# Fitting a nanobody to a DUF2750 protein

How does a binder grip a surface where greasy side chains sit beside acidic ones? Covering hydrocarbon is favorable, but stripping water from a carboxylate is costly unless a polar partner replaces it. This site on a DUF2750 domain-containing protein from Bacillales poses that problem to a 119-residue nanobody.

Target: MKLIKQFILKRPAEKRLTYFYAMVVTDEQVWLLRDKNNGDLLLLEDEGEYHFLLPVWPSRSFAEIEAAKIDHNSYEAFNVPLTTFLDDILVDIENDRGIAVIFPNGKDSNIQSRDEIKEMIRNL

Starting nanobody: QGQLVESGGGLVQPGGSLRLSCADAGSTSKLYSQAWYRQAPGKERELVARIGFLGSTNYADFVKGRFTISRDNAKSTLYLQMNSLKPEDTAMYYCARKDYADPDSDTYWGQGTRVTVSA

Modelled complex:
């Protein structure tokens, strides 16, 4: 079980992106991280053109693995419906010049806009 | 859960102004959006203005810069400043909250405050 997750985490960002889409279409949920104490959504600084990045994961366990790397016990995983993610959360994120970063593993990741995610899901 | 209580409605002449307030003391999460909706008799409820959890705002096309949604987090109060009011703005005005961390994912509604724009 754990070896399979480590294998997926080590795959290139493109393959993790494909895995993400398969999981979120099936489960109709997206996993996020929030501060355990104040409930603030975890947002990452972007060195590029975006105000910030919203990291997202296909499952609780993958989100928890990345939470442990960021800060010892500061963040917890929570899930939202895929429709809430697309129609509420990402709308707010992009209105504030943020963007989603899909299934980051600490080395690489894919940035996806709301429109790109909706288009990909429609073609599955 | 939470209770939403609107106030500030009333009778106003065309071209006048009103400020609606919505007391929202119930949320324990920062992950929510808030909105004002309105419903005229015999019509469907429609979005007027929305403010997201990061503070960004969206307005219905009919607002045309006349209304401003805002939030005072210290007072747990949502506002709608309505200027240049027209007779077609006559409706019941409702505040609403959608809490993303609430497992029910329901929208919570107030009871509404009436706005009448008439000479």

All structures and binding outcomes here are computed, and none is measured. Numbering runs sequentially along each chain, without an antibody scheme, and mutations are always in the binder.

At the start, the binder's CDR1 loop meets target D40 and F78, while CDR2 and CDR3 converge on a helical stretch bearing target D88, I89, D92 and I93. Each variant is compared with the working design, the best so far.

## R50->I, F53->A, L54->W and S105->F

Problem: In CDR2, R50 forms salt bridges with target D88 and D92, F53 covers target L41, I89, D92 and I93, and L54 meets target F52 and I93. CDR3's S105 grazes target P81. Might this variant be expected to bind more poorly?

Solution: Yes, far poorer binding is expected, and no reliable pose emerges. Losing both a charge partner and an aromatic ring is a plausible cause, though no single mutation can be blamed.

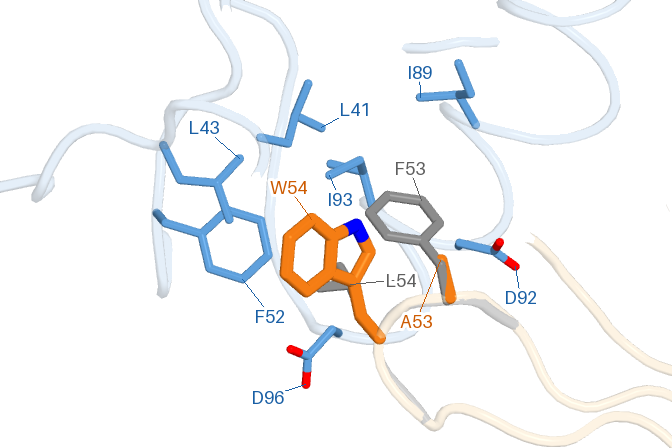
L54->W and F53->A laid onto the earlier pose near target L41, F52, I89 and I93, with old side chains gray, new ones orange and target residues blue. These views use one predicted model apiece and draw its polar contacts as dashes; only those that persist from model to model count as bonds in the text.

## R50->F, G52->P, F53->Y and K98->N

Problem: Binder R50 and CDR3's K98 both pair with target D88, while binder G52 brushes target D92 and binder F53 covers the hydrophobic patch. Before this variant goes on an order sheet, is it predicted to hurt binding?

Solution: Yes, predicted binding suffers badly, with no trustworthy placement. Removing two positive charges may leave the acidic helix without partners, and proline could distort CDR2.

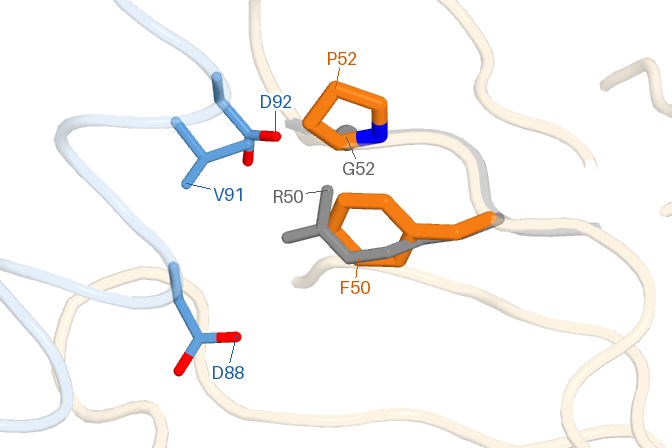
R50->F and G52->P laid onto the earlier pose beside target D88, V91 and D92.

## P103->G

Problem: P103 in CDR3 has no stable contact with the target. What does glycine here do to modelled binding?

Solution: It enhances modelled binding, and P103->G joins the working design. The glycine backbone hydrogen-bonds with target N79, including a main-chain pairing, and binder D102 gains a salt bridge to target R34. Glycine has the amide hydrogen and flexibility that proline lacks, which probably lets CDR3 settle against the target strand.

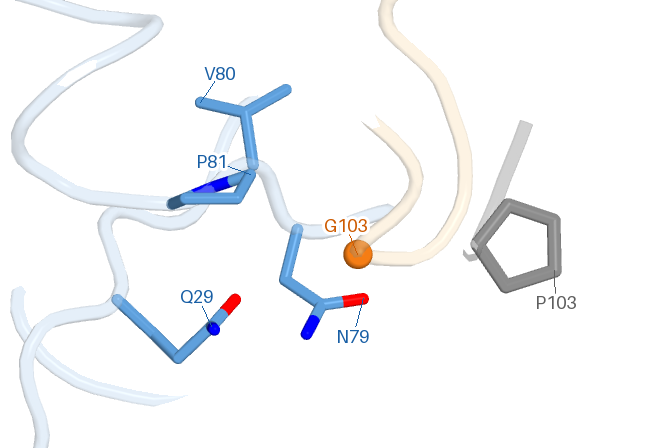
P103->G near target Q29, N79, V80 and P81, with the old binder laid onto the new pose.

## D102->G

Problem: CDR3's D102 forms a salt bridge with target R34 and a main-chain hydrogen bond with target N79. Is the glycine variant predicted to bind better, worse or the same?

Solution: Worse, by prediction. The main-chain bond survives, but the salt bridge goes, as does a bond from binder G103 to target N79. Aspartate may help hold the loop in register as well as supplying charge.

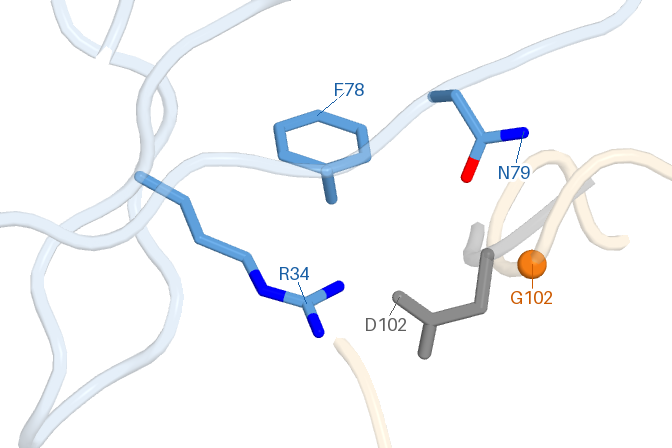
D102->G beside target R34, F78 and N79.

## S33->Y, L54->K, S56->Y and A101->Q

Problem: CDR1's S33 makes no steady contact. In CDR2, L54 rests on target I93 and S56 on target N95, while CDR3's A101 skims target R34 and N79. True or false: these mutations weaken predicted binding.

Solution: True, predicted binding becomes much weaker, and the complex has no dependable pose. Putting lysine's charge against a hydrophobic surface is one suspect, but the other three enlarged side chains could also crowd the interface.

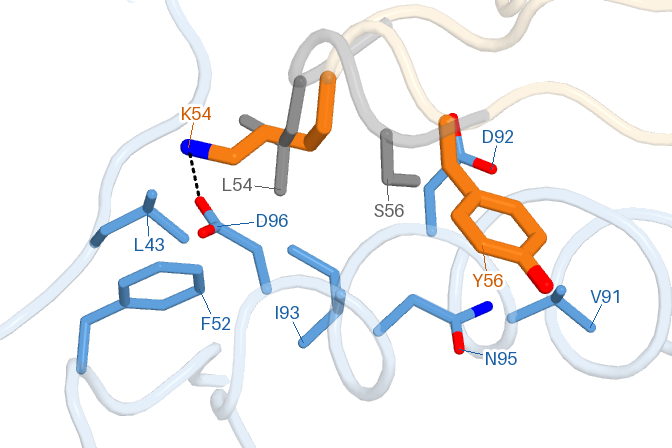
L54->K and S56->Y near target F52, I93, N95 and D96.

## Y100->F

Problem: CDR3's Y100 lies against target T84, D88 and I89. Does removing its hydroxyl improve computed binding?

Solution: No, the computed effect is roughly neutral, so tyrosine stays. Phenylalanine touches the same residues, suggesting that the ring does the work on this helix.

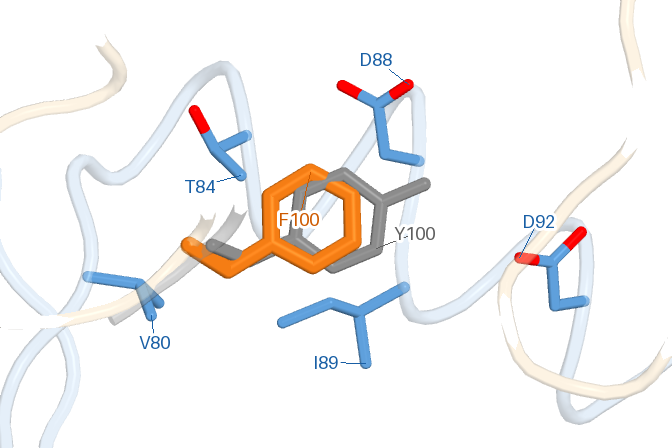
Y100->F against target T84, D88 and I89.

## L54->V

Problem: CDR2's L54 leans on target I93. Might a valine variant be expected to bind more poorly?

Solution: Yes, much poorer binding is expected, with no convincing pose. Valine is also hydrophobic, but it is shorter and branches next to the backbone. It may fail to reach the target or may disturb the CDR2 turn.

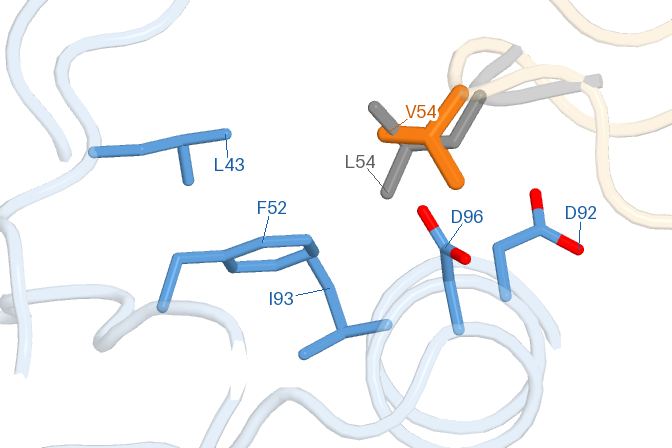
L54->V near target L43, F52 and I93.

## D104->K

Problem: CDR3's D104 only grazes target P81. Before ordering the lysine variant, should we expect binding to suffer?

Solution: No, it is predicted to help, and D104->K is carried forward. Lysine still only grazes target P81, while binder K30 gains contact with target G39. The local contacts do not explain the gain, though a positive charge may suit this generally acidic target.

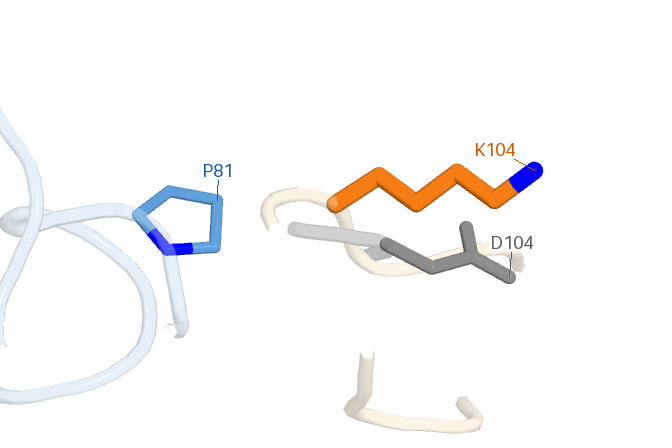
D104->K beside target P81.

## L54->V, S56->L, Y100->F and G103->V

Problem: Binder L54 now meets target F52 and I93, and binder S56 meets target N95. In CDR3, Y100 lies on the helix and G103 hydrogen-bonds to target Q29 and N79. What do these mutations do to predicted binding?

Solution: They severely impair predicted binding, leaving no credible pose. L54->V is damaging alone and could be enough. Valine at binder position 103 may also resist the backbone shape that glycine allows.

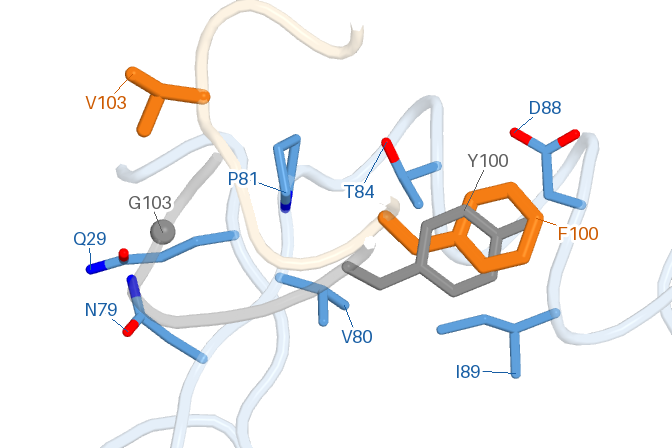
Y100->F and G103->V near target Q29, N79, T84 and D88.

## D102->T

Problem: Binder D102 holds target R34 through its side chain and target N79 through its backbone. Is the threonine variant expected to bind better, worse or the same?

Solution: Far worse, in the model. Threonine makes no lasting contact, and binder G103 loses its hydrogen bonds to target Q29 and N79. An uncharged, beta-branched residue probably shifts this whole segment off the strand.

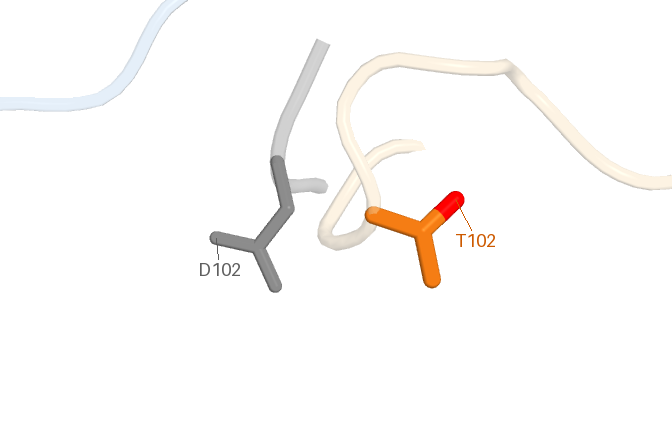
D102->T, with the old binder laid onto the new pose and no target residue within drawing range.

## S105->A

Problem: CDR3's S105 now sits against target T84. True or false: alanine makes a weaker predicted binder.

Solution: False; predicted binding barely shifts, and the working design is unchanged. Alanine keeps the contact, so the serine hydroxyl appears dispensable.

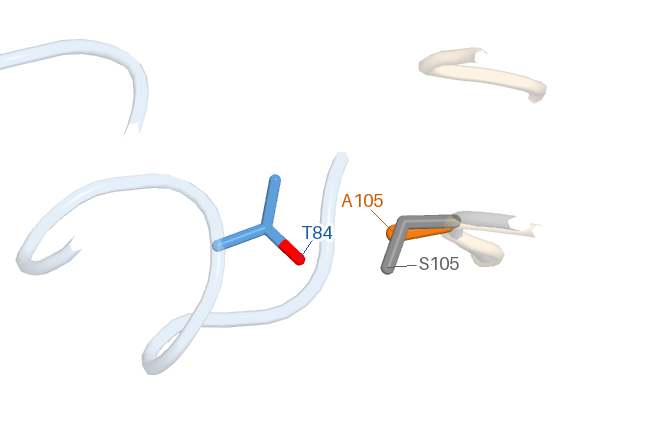
S105->A beside target T84.

## S29->F

Problem: CDR1's S29 has no consistent target contact. Does phenylalanine improve modelled binding?

Solution: No, it is modelled as roughly neutral and is not kept. The ring reaches target R34, while binder S56 loses contact with target N95. The two changes may offset each other, or neither may matter much.

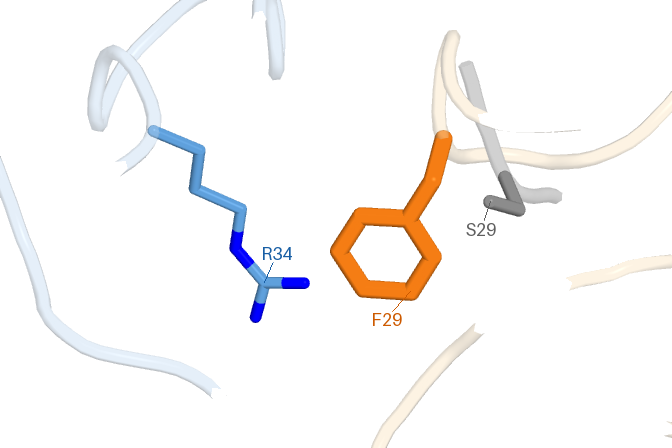
S29->F beside target R34.

## K30->S, S33->V, D102->G and G103->P

Problem: In CDR1, K30 touches target G39 and pairs with target D40, while S33 has no steady partner. Binder D102 and G103 together engage target Q29, R34 and N79. Might this variant be expected to bind more poorly?

Solution: Yes, far poorer binding is expected, and its placement is uncertain. D102->G is unfavorable alone, and G103->P reverses an earlier gain, so disrupted strand pairing is a likely contributor.

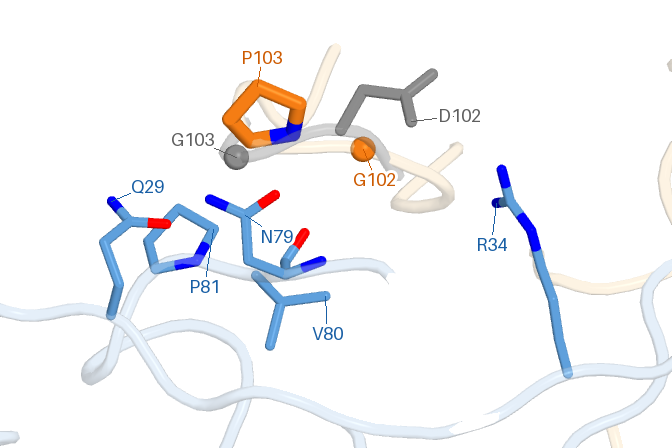
G103->P and D102->G near target Q29, R34 and N79.

## Y100->F, D102->T, K104->D and S105->A

Problem: Within CDR3, Y100 and S105 contact the target helix, D102 engages target R34 and N79, and K104 brushes target P81. Before this set is ordered, does the model say it hurts binding?

Solution: Yes, modelled binding suffers. Binder F100 and A105 keep their helix contacts, but T102 disengages and G103 loses its main-chain pairing with target N79. D102->T and the reversal at position 104 are the likely causes. The drop is smaller than for D102->T alone, perhaps because of new hydrogen bonds from binder R50 to target D88 and binder A101 to target R34.

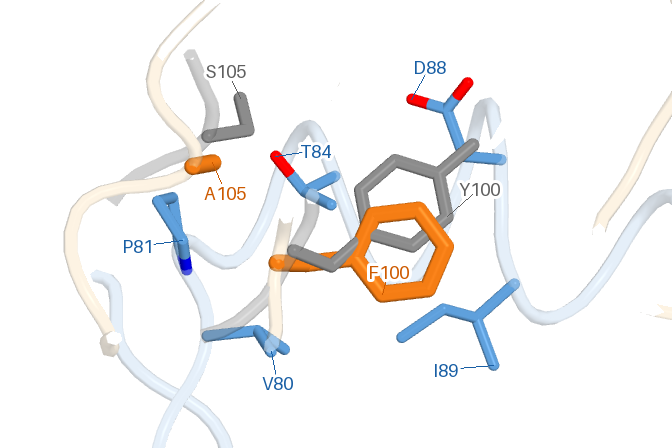
Y100->F and S105->A near target P81, T84, D88 and I89.

## K104->P

Problem: Binder K104 makes only glancing contact with target P81. What does proline do to computed binding?

Solution: It greatly impairs computed binding. The glancing contact remains, but hydrogen bonds from binder D102 to target N79 and binder G103 to target Q29 disappear, and binder K30 leaves target G39. Besides removing a charge, proline probably constrains the backbone enough to misalign its neighbors.

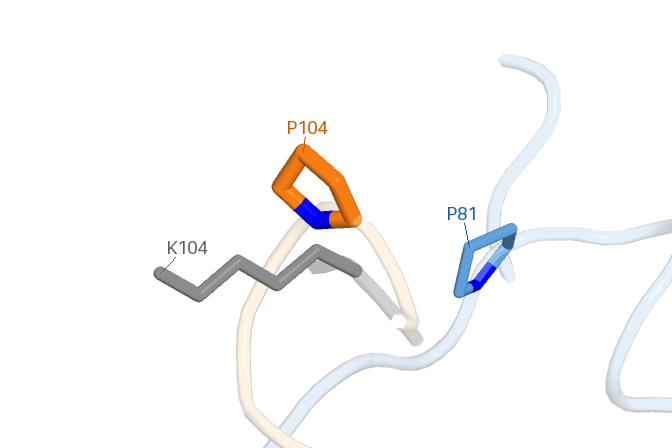
K104->P beside target P81.

## K30->Y, N58->T, A101->G and S105->A

Problem: Binder K30 contacts target G39 and D40, and CDR2's N58 skims target N95. In CDR3, A101 grazes target R34, F78 and N79, and S105 rests on target T84. Is this variant predicted to bind better, worse or the same?

Solution: Better, by prediction, and all four mutations are kept. Binder Y30 lies against target N38 and G39, while binder T58 and G101 make only light contact and A105 stays on target T84. Salt bridges disappear between binder position 30 and target D40, binder R50 and target D88, and binder D102 and target R34. Aromatic packing and a more flexible CDR3 may outweigh those losses, but no single mutation can take the credit.

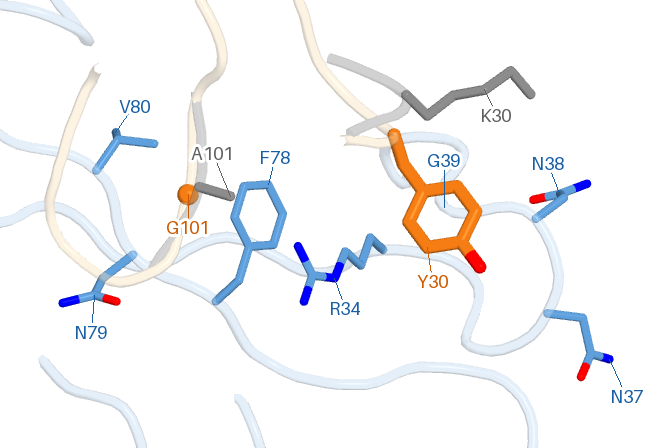
K30->Y and A101->G near target N38, G39, F78 and N79.

## F53->H

Problem: Binder F53 covers target L41, I89, D92 and I93, and its backbone hydrogen-bonds to target D92. True or false: histidine weakens predicted binding.

Solution: True, predicted binding becomes far weaker. Histidine retains only the contact with target L41. Binder L31 also reaches that leucine, and binder R50 regains its salt bridge to target D88, without rescuing the variant. The smaller, more polar ring seems poorly suited to this greasy patch.

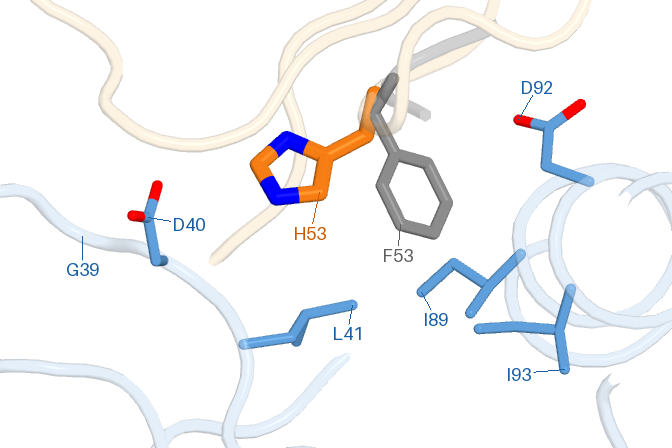
F53->H near target L41, I89, D92 and I93.

## The resulting design

The best design overall carries K30->Y, N58->T, A101->G, P103->G, D104->K and S105->A. It is predicted to bind far better than the start, with a confidently modelled interface.

Final nanobody: QGQLVESGGGLVQPGGSLRLSCADAGSTSYLYSQAWYRQAPGKERELVARIGFLGSTTYADFVKGRFTISRDNAKSTLYLQMNSLKPEDTAMYYCARKDYGDGKADTYWGQGTRVTVSA

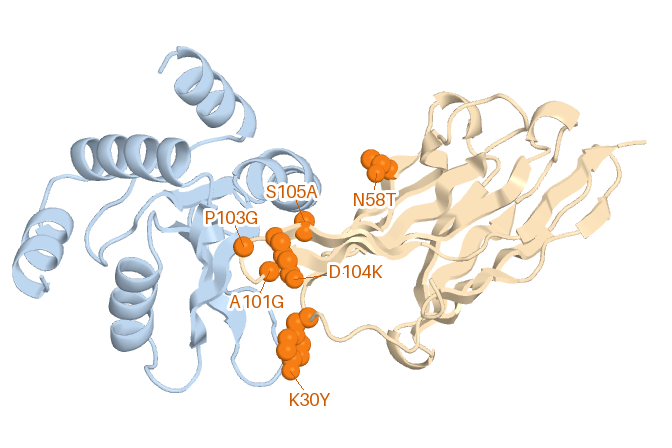
The whole final complex, with the target pale blue, the binder pale orange and side chains that differ from the start as orange spheres.

## What this target wants

The predictions favor a hydrophobic center in CDR2, with phenylalanine at 53 over target L41, I89 and I93, and leucine at 54 against target F52 and I93. Beside it, binder R50 and K98 pair with target D92 and D88, although neither is tested alone. Binder position 100 accepts tyrosine or phenylalanine against the helix, and 105 accepts serine or alanine.

Along the target strand at N79, the predictions favor backbone pairing, supported by binder aspartate at 102 and glycine at 103, with lysine preferred at 104. In CDR1, L31 meets target F78, and tyrosine at 30 fits against the target loop as part of a favorable combination.

The changes to avoid, by these predictions, are histidine at binder position 53, valine at 54, glycine or threonine at 102, and proline at 103 or 104. Keeping the hydrophobic patch covered and the CDR3 backbone aligned appears to matter more than keeping every salt bridge.